Researcher: The target is a GIY-YIG nuclease family protein, possibly one domain of it; the family is known for cutting DNA. The binder is a nanobody. Here are both chains, numbered simply by counting along each sequence, not by an antibody scheme.
Target sequence: MTDKRLLKQQYLETKTRAGVYMIRNRVTGRVLVAGAGDAQGALNRHRFELRQGSHRNRLLRQDWLSHGETSFTFEVLDMVKPGADTAADITRELADLLVLWRQEIPCHGALDYEPDRSAP
Starting binder sequence: QVKLEESGGGSVQAGGSLRLSCAASGHISSINIMGWFRQVPGKEREGVARITSHNGNTWYADSVRDRFTISQDNAKNTVYLQMNSLKLEDTAIYYCTLVSVVRSPGRHTYSVWGQGTQVTVSS

Predicted structure:
Amino acid sequence: MTDKRLLKQQYLETKTRAGVYMIRNRVTGRVLVAGAGDAQGALNRHRFELRQGSHRNRLLRQDWLSHGETSFTFEVLDMVKPGADTAADITRELADLLVLWRQEIPCHGALDYEPDRSAP
Amino acid sequence: QVKLEESGGGSVQAGGSLRLSCAASGHISSINIMGWFRQVPGKEREGVARITSHNGNTWYADSVRDRFTISQDNAKNTVYLQMNSLKLEDTAIYYCTLVSVVRSPGRHTYSVWGQGTQVTVSS
């Protein structure tokens, strides 16, 4: 019984890469604030796609081309607490952190790289 | 319902230090962010430092990184901002803030602002 609890804890600790991240253009003030199951991995993928010219976000690509990579910062804002008990707990905490950080960072309207997607 | 009590402001010469405190009272969710914004009269408020309650993660504006340190005492629902190596540009009104999650009806935030405390740095 203790061995199964230890294995579950080890599994959950390997899932603690979940967090909220930000990509910010210092020239335009625009930001992307988002959550991911692997926050650093998501930042790495965004940077790679921008360098390759394959990034799907048109506004982000336009700013990248106009102002260059050095105008951007890539940072993890916050992480899900290590040792969360379940995948559902991790998902819930990530959602809470995301809404908190989107409130704390000016990231709405014209400042948002990912505006409302209800009307593509 | 949540109330913030700020203290610790004042005047200091450039290069000096001050420590701000902010104590929260009332019903406070276990997942919240506390911290400070500051405002120079005639300019927009800017974020200074924040700390998350659940894991103690910190964030700092670039202009204060390495000079300011935010910390918490969760038993007292209190956060502290240690401001070292103060510059003339740090002169502002500092507002304590608290943001929590409310999940009913639907997930959203609830924000509280303190009344502000003056910090003045002189040469």
């Amino acid at each position: 019984m203790t061995d199964k609890r230890l294995l579950k804890q080890q599994y959950l600790e390997t899932k603690t890469r979940a967090g909220v991240y930000m990509i910010r253009n210092r020239v335009t003030g625009r930001v992307l604030v988002a959550g991911a199951g692997d926050a650093q991995g998501a930042l790495n993928r965004h940077r790679f796609e921008l360098r390759q010219g394959s990034h799907r976000n048109r506004l982000l690509r336009q700013d990248w081309l106009s102002h260059g990579e050095t105008s951007f910062t890539f940072e993890v804002l916050d992480m899900v607490k290590p040792g969360a008990d379940t995948a559902a707990d991790i998902t819930r905490e990530l959602a809470d952190l995301l809404v908190l950080w989107r409130q704390e960072i000016p990231c709405h309207g014209a400042l948002d790289y990912e505006p409302d997607r209800s009307a593509p | 319902q949540v109330k913030l009590e700020e203290s610790g402001g004042g005047s200091v010469q450039a290069g000096g230090s001050l420590r701000l405190s902010c104590a929260a009272s009332g019903h406070i969710s276990s997942i919240n962010i506390m911290g400070w914004f500051r405002q120079v009269p005639g300019k927009e408020r800017e974020g200074v430092a924040r700390i998350t309650s659940h894991n103690g993660n910190t964030w700092y504006a670039d202009s204060v990184r390495d000079r300011f340190t935010i910390s918490q005492d969760n038993a007292k629902n209190t956060v502290y901002l240690q401001m070292n190596s103060l510059k003339l540009e740090d002169t502002a009104i500092y507002y304590c803030t608290l943001v929590s999650v409310v999940r009913s009806p639907g997930r959203h935030t609830y924000s509280v602002w303190g009344q502000g405390t003056q910090v003045t740095v002189s040469s």
What does the site look like?

Modeller: Its core is a helical stretch of the target from R92 to E104, where acidic residues (E93, D96, E104) sit among greasy ones (L97, V99, L100, W101). Beside it lie strand residues such as L77, D78 and M79, and a loop with K81 and P82. The binder's CDR2 spans the strands, the loop and part of the helices, while CDR3 lies along the helices. The poses and the verdicts on binding are both computed from models of the complex; nothing here is measured. The starting design is the first template, and a mutation is kept only if the predictions favor it.

Researcher: Take H54 in CDR2, which hydrogen-bonds to the target's E93 and packs against its L97. What does H54W do?

Modeller: H54W is expected to be a weaker binder, so the template stays as it is. The model doesn't settle on a reliable position for W54, so its contacts can't explain the result. Tryptophan's much larger size may be the difficulty.

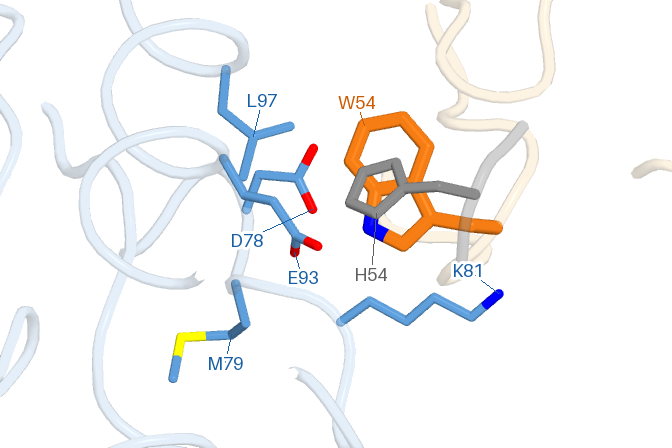
Close-up of H54W, with the old side chain in gray, the new one in orange and the target's D78, M79, K81, E93 and L97 in blue. Each close-up shows one of several predicted models, with close polar atoms joined by dashes; the text goes by what most predictions agree on, which may be fewer bonds.

Researcher: N57, also in CDR2, hydrogen-bonds to the target's D78 and rests against it. What about N57F?

Modeller: Computed binding is about level, and N57 stays. F57 spreads over the target's V76, L77, D78 and M79, but the hydrogen bond to D78 is gone. Elsewhere, the binder's W59 gives up a hydrogen bond to E75 and gains packing on I105. Greasy contact gained may roughly offset polar contact lost.

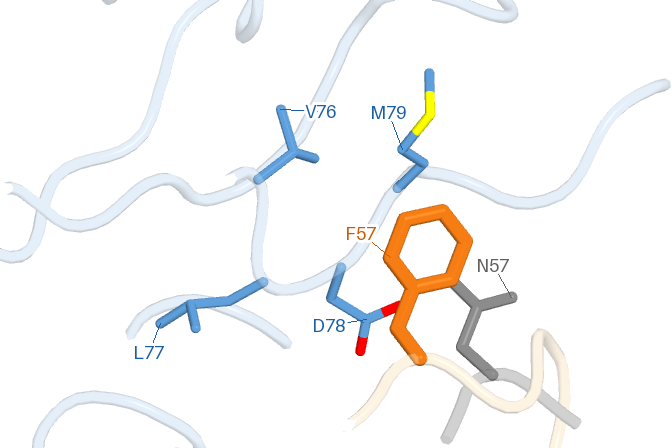
Close-up of N57F beside the target's V76, L77, D78 and M79.

Researcher: In CDR3, R107 forms a salt bridge with the target's D96 and packs on A95 and V99. Does R107P change much?

Modeller: There is a predicted loss, so R107 remains in the template. P107 has no dependable placement in the model. A likely reason is charge: proline has none, so it can't replace the salt bridge to D96.

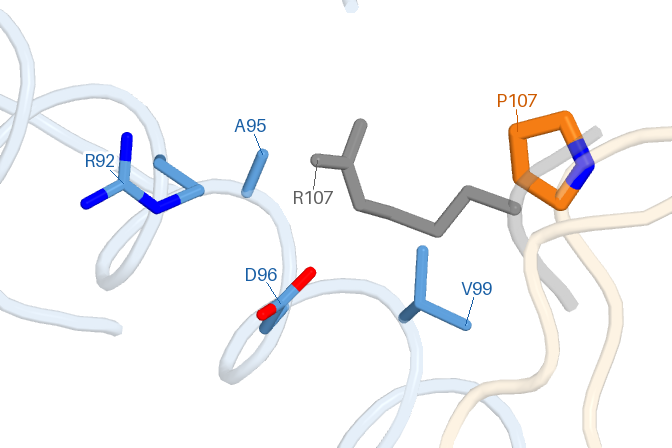
Close-up of R107P, with the target's R92, A95, D96 and V99.

Researcher: R50 in CDR2 packs on the target's W101 and E104 and forms a salt bridge with E104. What follows from R50Y?

Modeller: Computed binding goes up, and Y50 joins the template. Y50 still packs on W101 and E104, without the salt bridge. Around it, the binder's T52 now touches W101, W59 reaches I105, and H54 hydrogen-bonds to the backbone of M79; N57 and W59 lose their hydrogen bonds to D78 and E75. The inference is that an aromatic ring suits W101 well enough to outweigh the lost charge pair.

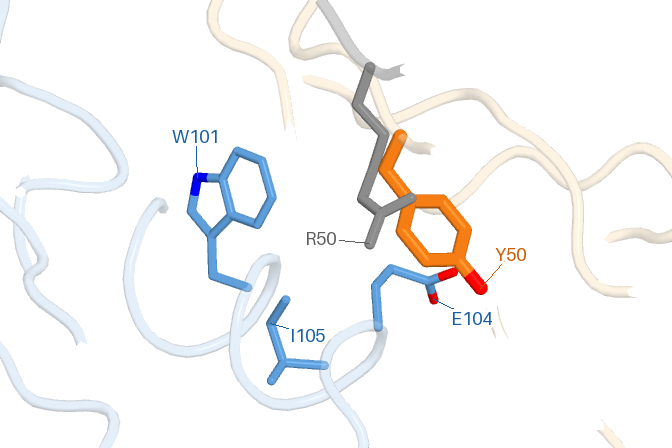
Close-up of R50Y, with the target's W101, E104 and I105.

Researcher: Next is V99 of the binder, in CDR3, which packs on the target's L100, Q103 and E104. And V99G?

Modeller: That variant is expected to be a weaker binder, and V99 stays. G99 makes only marginal contact with those three residues. The binder's V101 and R107 also lose packing on the target's V99 and A95, while a new backbone hydrogen bond from Y110 to Q103 doesn't make up the difference. Glycine has no side chain to fill the space, which probably accounts for much of this.

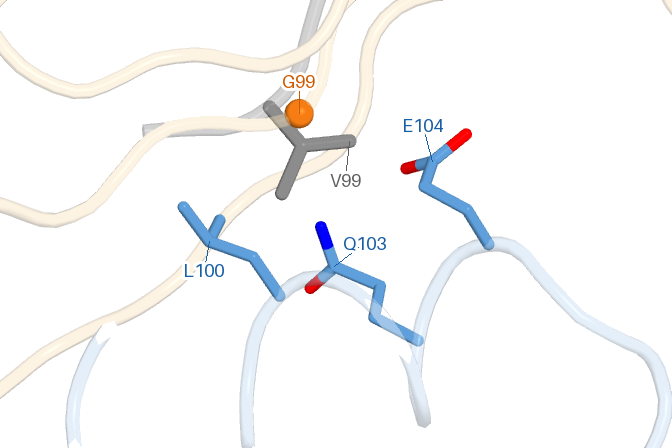
Close-up of V99G, with the target's L100, Q103 and E104.

Researcher: Back to N57. In the current template it hydrogen-bonds to the backbone of the target's L77 and packs on D78. How does N57M fare?

Modeller: It brings a predicted gain, so M57 is carried forward alongside Y50. M57 packs on both L77 and D78. The cost is two hydrogen bonds elsewhere, from T52 to D78 and from the backbone of H54 to K81. Methionine's long, nonpolar side chain plausibly suits the greasy surface of L77.

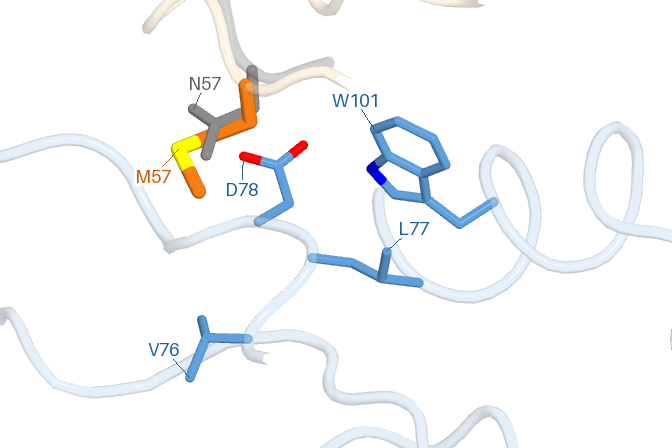
Close-up of N57M, with the target's V76, L77, D78 and W101.

Researcher: M57 now covers the target's L77 and D78. Would another greasy residue serve, as in M57I?

Modeller: Not according to the model: computed binding goes down, and M57 stays. I57 keeps its contact with D78 but loses L77, and H54 drops its hydrogen bond to the backbone of M79. Isoleucine is shorter than methionine, which may be why L77 is lost.

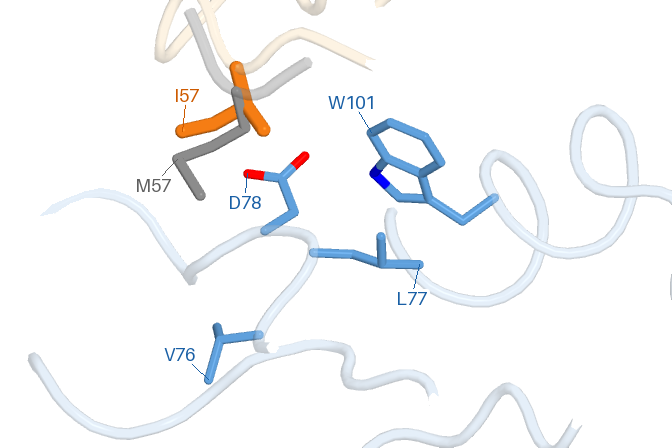
Close-up of M57I, with the target's V76, L77, D78 and W101.

Researcher: T109 in CDR3 packs on the target's V99, L100 and Q103, and hydrogen-bonds to Q103. What does T109W do?

Modeller: The variant is predicted to bind less well, so T109 is retained. W109 touches V99 and Q103 but no longer L100, and the hydrogen bond is missing. The binder's V101 also loses its packing on the target's V99. Tryptophan is probably too bulky to repeat threonine's compact set of contacts.

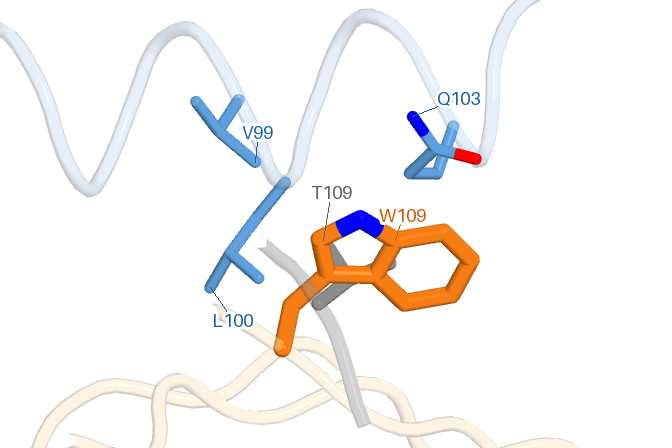
Close-up of T109W, with the target's V99, L100 and Q103.

Researcher: I31, in CDR1, packs on the target's E93. What happens with I31L?

Modeller: Here the predictions show a gain, and L31 enters the template. L31 packs on L97 and L100 instead of E93. A nonpolar side chain resting on nonpolar neighbors, not on an acid, is the likely advantage.

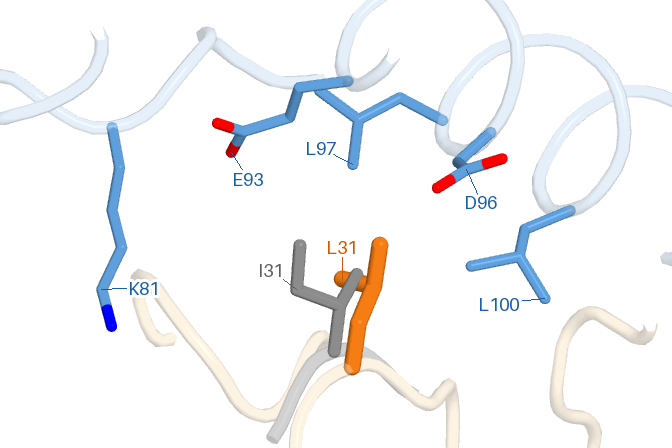
Close-up of I31L, with the target's K81, E93, D96, L97 and L100.

Researcher: Now a pair in CDR2, Y50F + N55L. Y50 packs on the target's W101 and E104 and hydrogen-bonds to the backbone of E104. N55 hydrogen-bonds to D78 and to the backbone of M79. What is the result?

Modeller: Together they are expected to make a stronger binder, and both are kept. F50 holds the packing on W101 and E104 without the hydrogen bond. L55 trades its two hydrogen bonds for packing on M79, K81 and P82, and the framework residue F37 now touches E104. More greasy contact may be what helps, but the mutations arrive together, so neither can be given the credit.

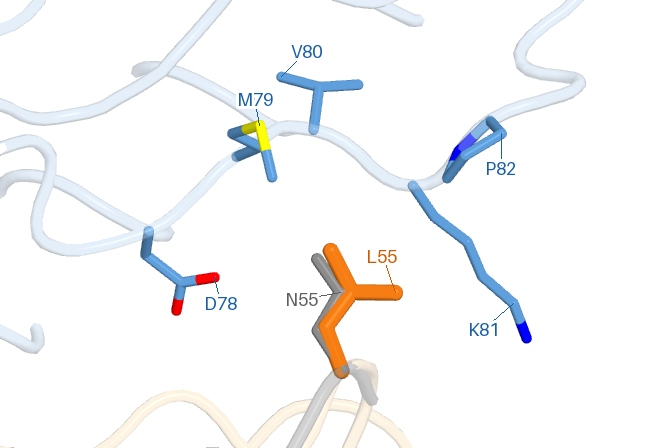
Close-up of N55L, with the target's D78, M79, V80, K81 and P82.

Researcher: T52 of CDR2 hydrogen-bonds to the target's D78 and packs on D78 and W101. With acids nearby, what does T52R do?

Modeller: There is a large predicted loss, and T52 stays. R52 does form salt bridges with D78 and E93, and it packs on D78 and L97. But it leaves W101, and H54 loses both its packing on L97 and its hydrogen bond to the backbone of M79. The larger arginine may be crowding out H54, at a cost its new charge pairs don't cover.

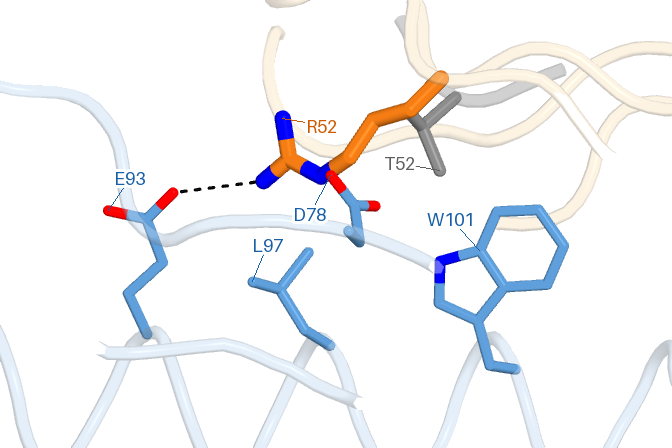
Close-up of T52R, with the target's D78, E93, L97 and W101.

Researcher: R103 in CDR3 pairs with the target's D96 but also sits close to R92, a like charge. Does R103D resolve that?

Modeller: Computed binding falls sharply, so R103 is kept. D103 makes no lasting contact with the target, and packing thins out elsewhere: L55 leaves K81, V101 leaves the target's V99, and T109 leaves L100. The reversed charge is the probable cause, since aspartate would repel D96 where arginine attracts it.

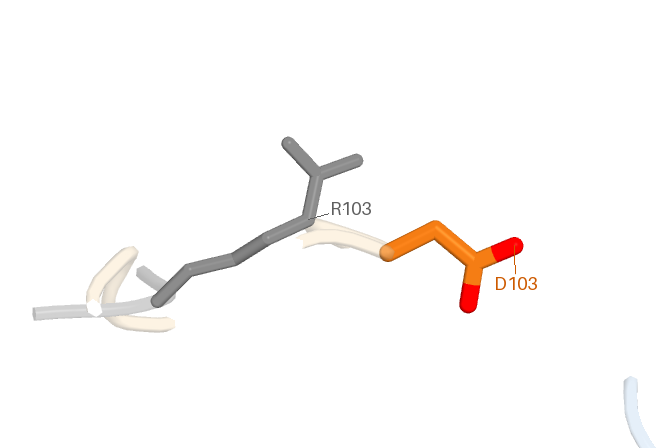
Close-up of R103D, with the old binder laid onto the new pose and no target residue close enough to be drawn.

Researcher: The binder's V99 currently packs on the target's L100 and E104. Is there room for a slightly larger residue, V99I?

Modeller: The model predicts weaker binding, and V99 holds its place. I99 actually touches more, adding Q103 to L100 and E104. Its neighbors lose out, though: M57 leaves L77, V101 leaves the target's V99, and T109 loses its hydrogen bond to Q103. The extra bulk may be disturbing the surrounding fit.

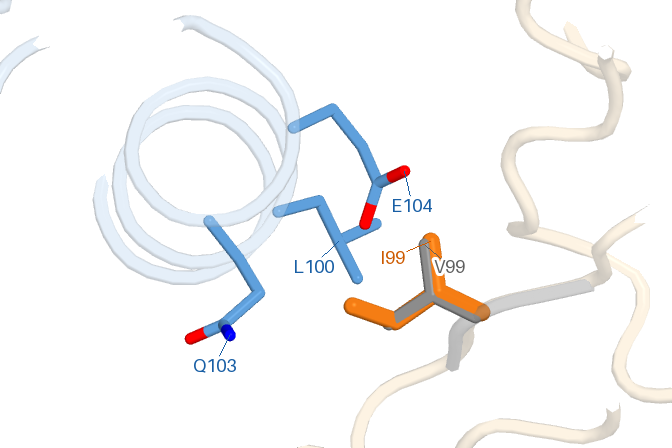
Close-up of V99I, with the target's L100, Q103 and E104.

Researcher: S111, near the end of CDR3, only grazes the target's Q103 and E104. What does S111D bring?

Modeller: It is expected to be a far weaker binder, and S111 stays. The model gives no trustworthy position for D111, so there are no contacts to reason from. Repulsion between aspartate and the acidic E104 is a plausible cause.

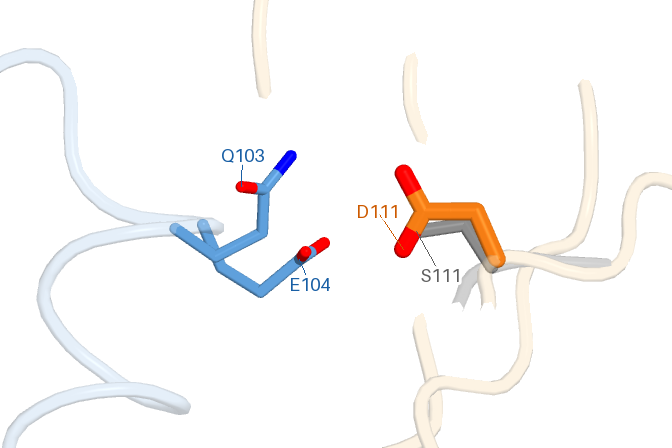
Close-up of S111D, with the variant laid onto the earlier design's pose and the target's Q103 and E104 drawn.

Researcher: Another CDR2 pair: H54R + L55N. H54 hydrogen-bonds to the backbone of the target's M79 and packs on K81 and L97; L55 packs on M79, K81 and P82. How do they do together?

Modeller: The pair shows a predicted loss, and neither mutation is kept. R54 gains a salt bridge with E93 and a backbone hydrogen bond to K81, but gives up L97 and the bond to M79. N55 regains hydrogen bonds to D78 and the backbone of M79 while losing the packing of leucine. Less greasy contact may be the problem, though the two effects can't be separated.

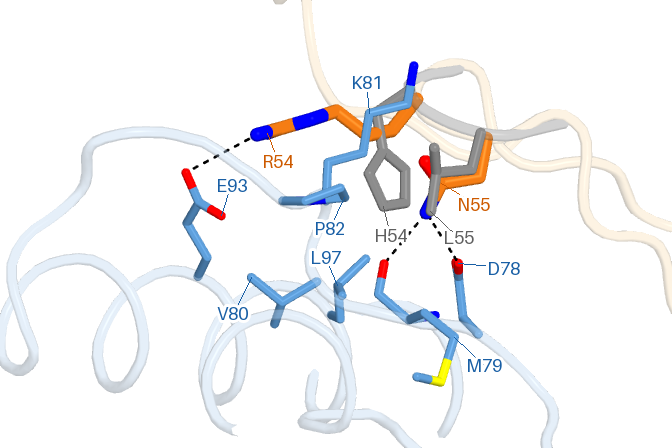
Close-up of H54R + L55N, with the target's D78, M79, V80, K81, P82, E93 and L97.

Researcher: M57 packs on the target's L77 and D78. Could a positive charge use that acid better, as in M57K?

Modeller: The prediction is a large drop, so M57 remains. K57 packs on D78, but no salt bridge appears, and contact with L77 is lost. F37 and T109 also lose their packing on E104 and L100. A charged side chain is probably a poor match for greasy L77.

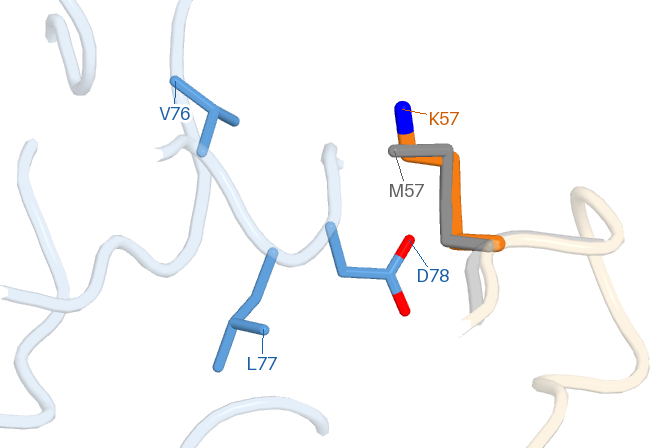
Close-up of M57K, with the target's V76, L77 and D78.

Researcher: F50 packs on the target's W101 and E104. Is the ring needed, or would F50I do?

Modeller: The variant is computed to be much weaker, and F50 stays. I50 lists the same partners, W101 and E104, so the contacts alone don't explain the drop. The loss of an aromatic ring beside W101 is a reasonable inference.

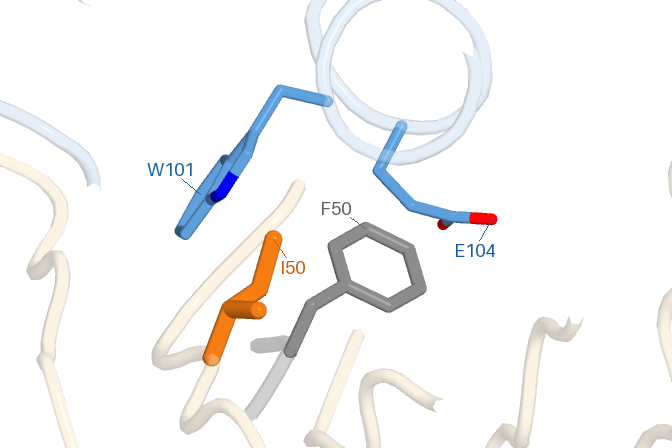
Close-up of F50I, with the target's W101 and E104.

Researcher: Which design stands as the overall best?

Modeller: The template carrying I31L, R50F, N55L and N57M, where position 50 passed through tyrosine on its way to phenylalanine. It is predicted to bind far better than the starting design, though whether it binds in reality is unknown.
Final binder sequence: QVKLEESGGGSVQAGGSLRLSCAASGHISSLNIMGWFRQVPGKEREGVAFITSHLGMTWYADSVRDRFTISQDNAKNTVYLQMNSLKLEDTAIYYCTLVSVVRSPGRHTYSVWGQGTQVTVSS

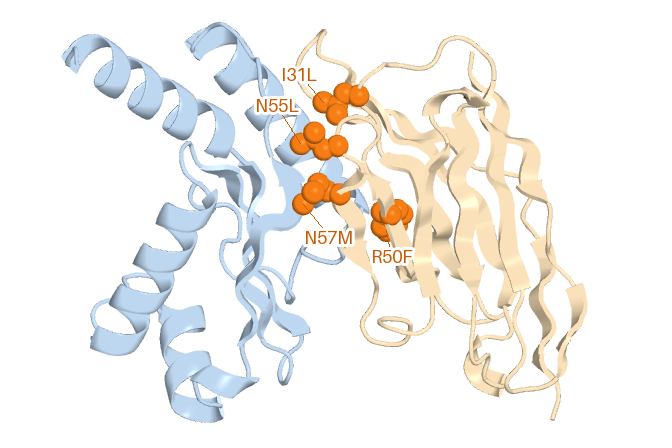
The whole final complex, with the target in pale blue, the binder in pale orange and the side chains that differ from the start as orange spheres.

Researcher: So what does this target want from a binder?

Modeller: The predictions favor a greasy CDR2 and CDR1 combined with well-placed positive charge in CDR3. Position 50 wants an aromatic residue against W101: tyrosine improves on arginine, and isoleucine does badly. Position 57 favors methionine, which reaches L77; isoleucine and lysine lose that contact, and phenylalanine merely matched asparagine in the earlier template. Leucine at 31 suits L97 and L100. Leucine at 55 looks helpful over M79, K81 and P82, but it was only ever changed along with another residue.

In CDR3, R103 and R107 both pair with D96, and the variants that remove either charge are predicted to be weaker. V99 appears closely sized, since both glycine and isoleucine are disfavored there. Compact T109 and T52 also do better than the bulky replacements tried.

Researcher: And what should be avoided?

Modeller: Negative charge at 103 or 111, close to the target's acids, and tryptophan at 54 or 109. Don't count on new salt bridges either: T52R forms two and is still predicted to be much weaker. H54R gains one within a losing pair, so its own effect remains open. On this site, the predictions reward a new contact only when the neighboring ones survive it.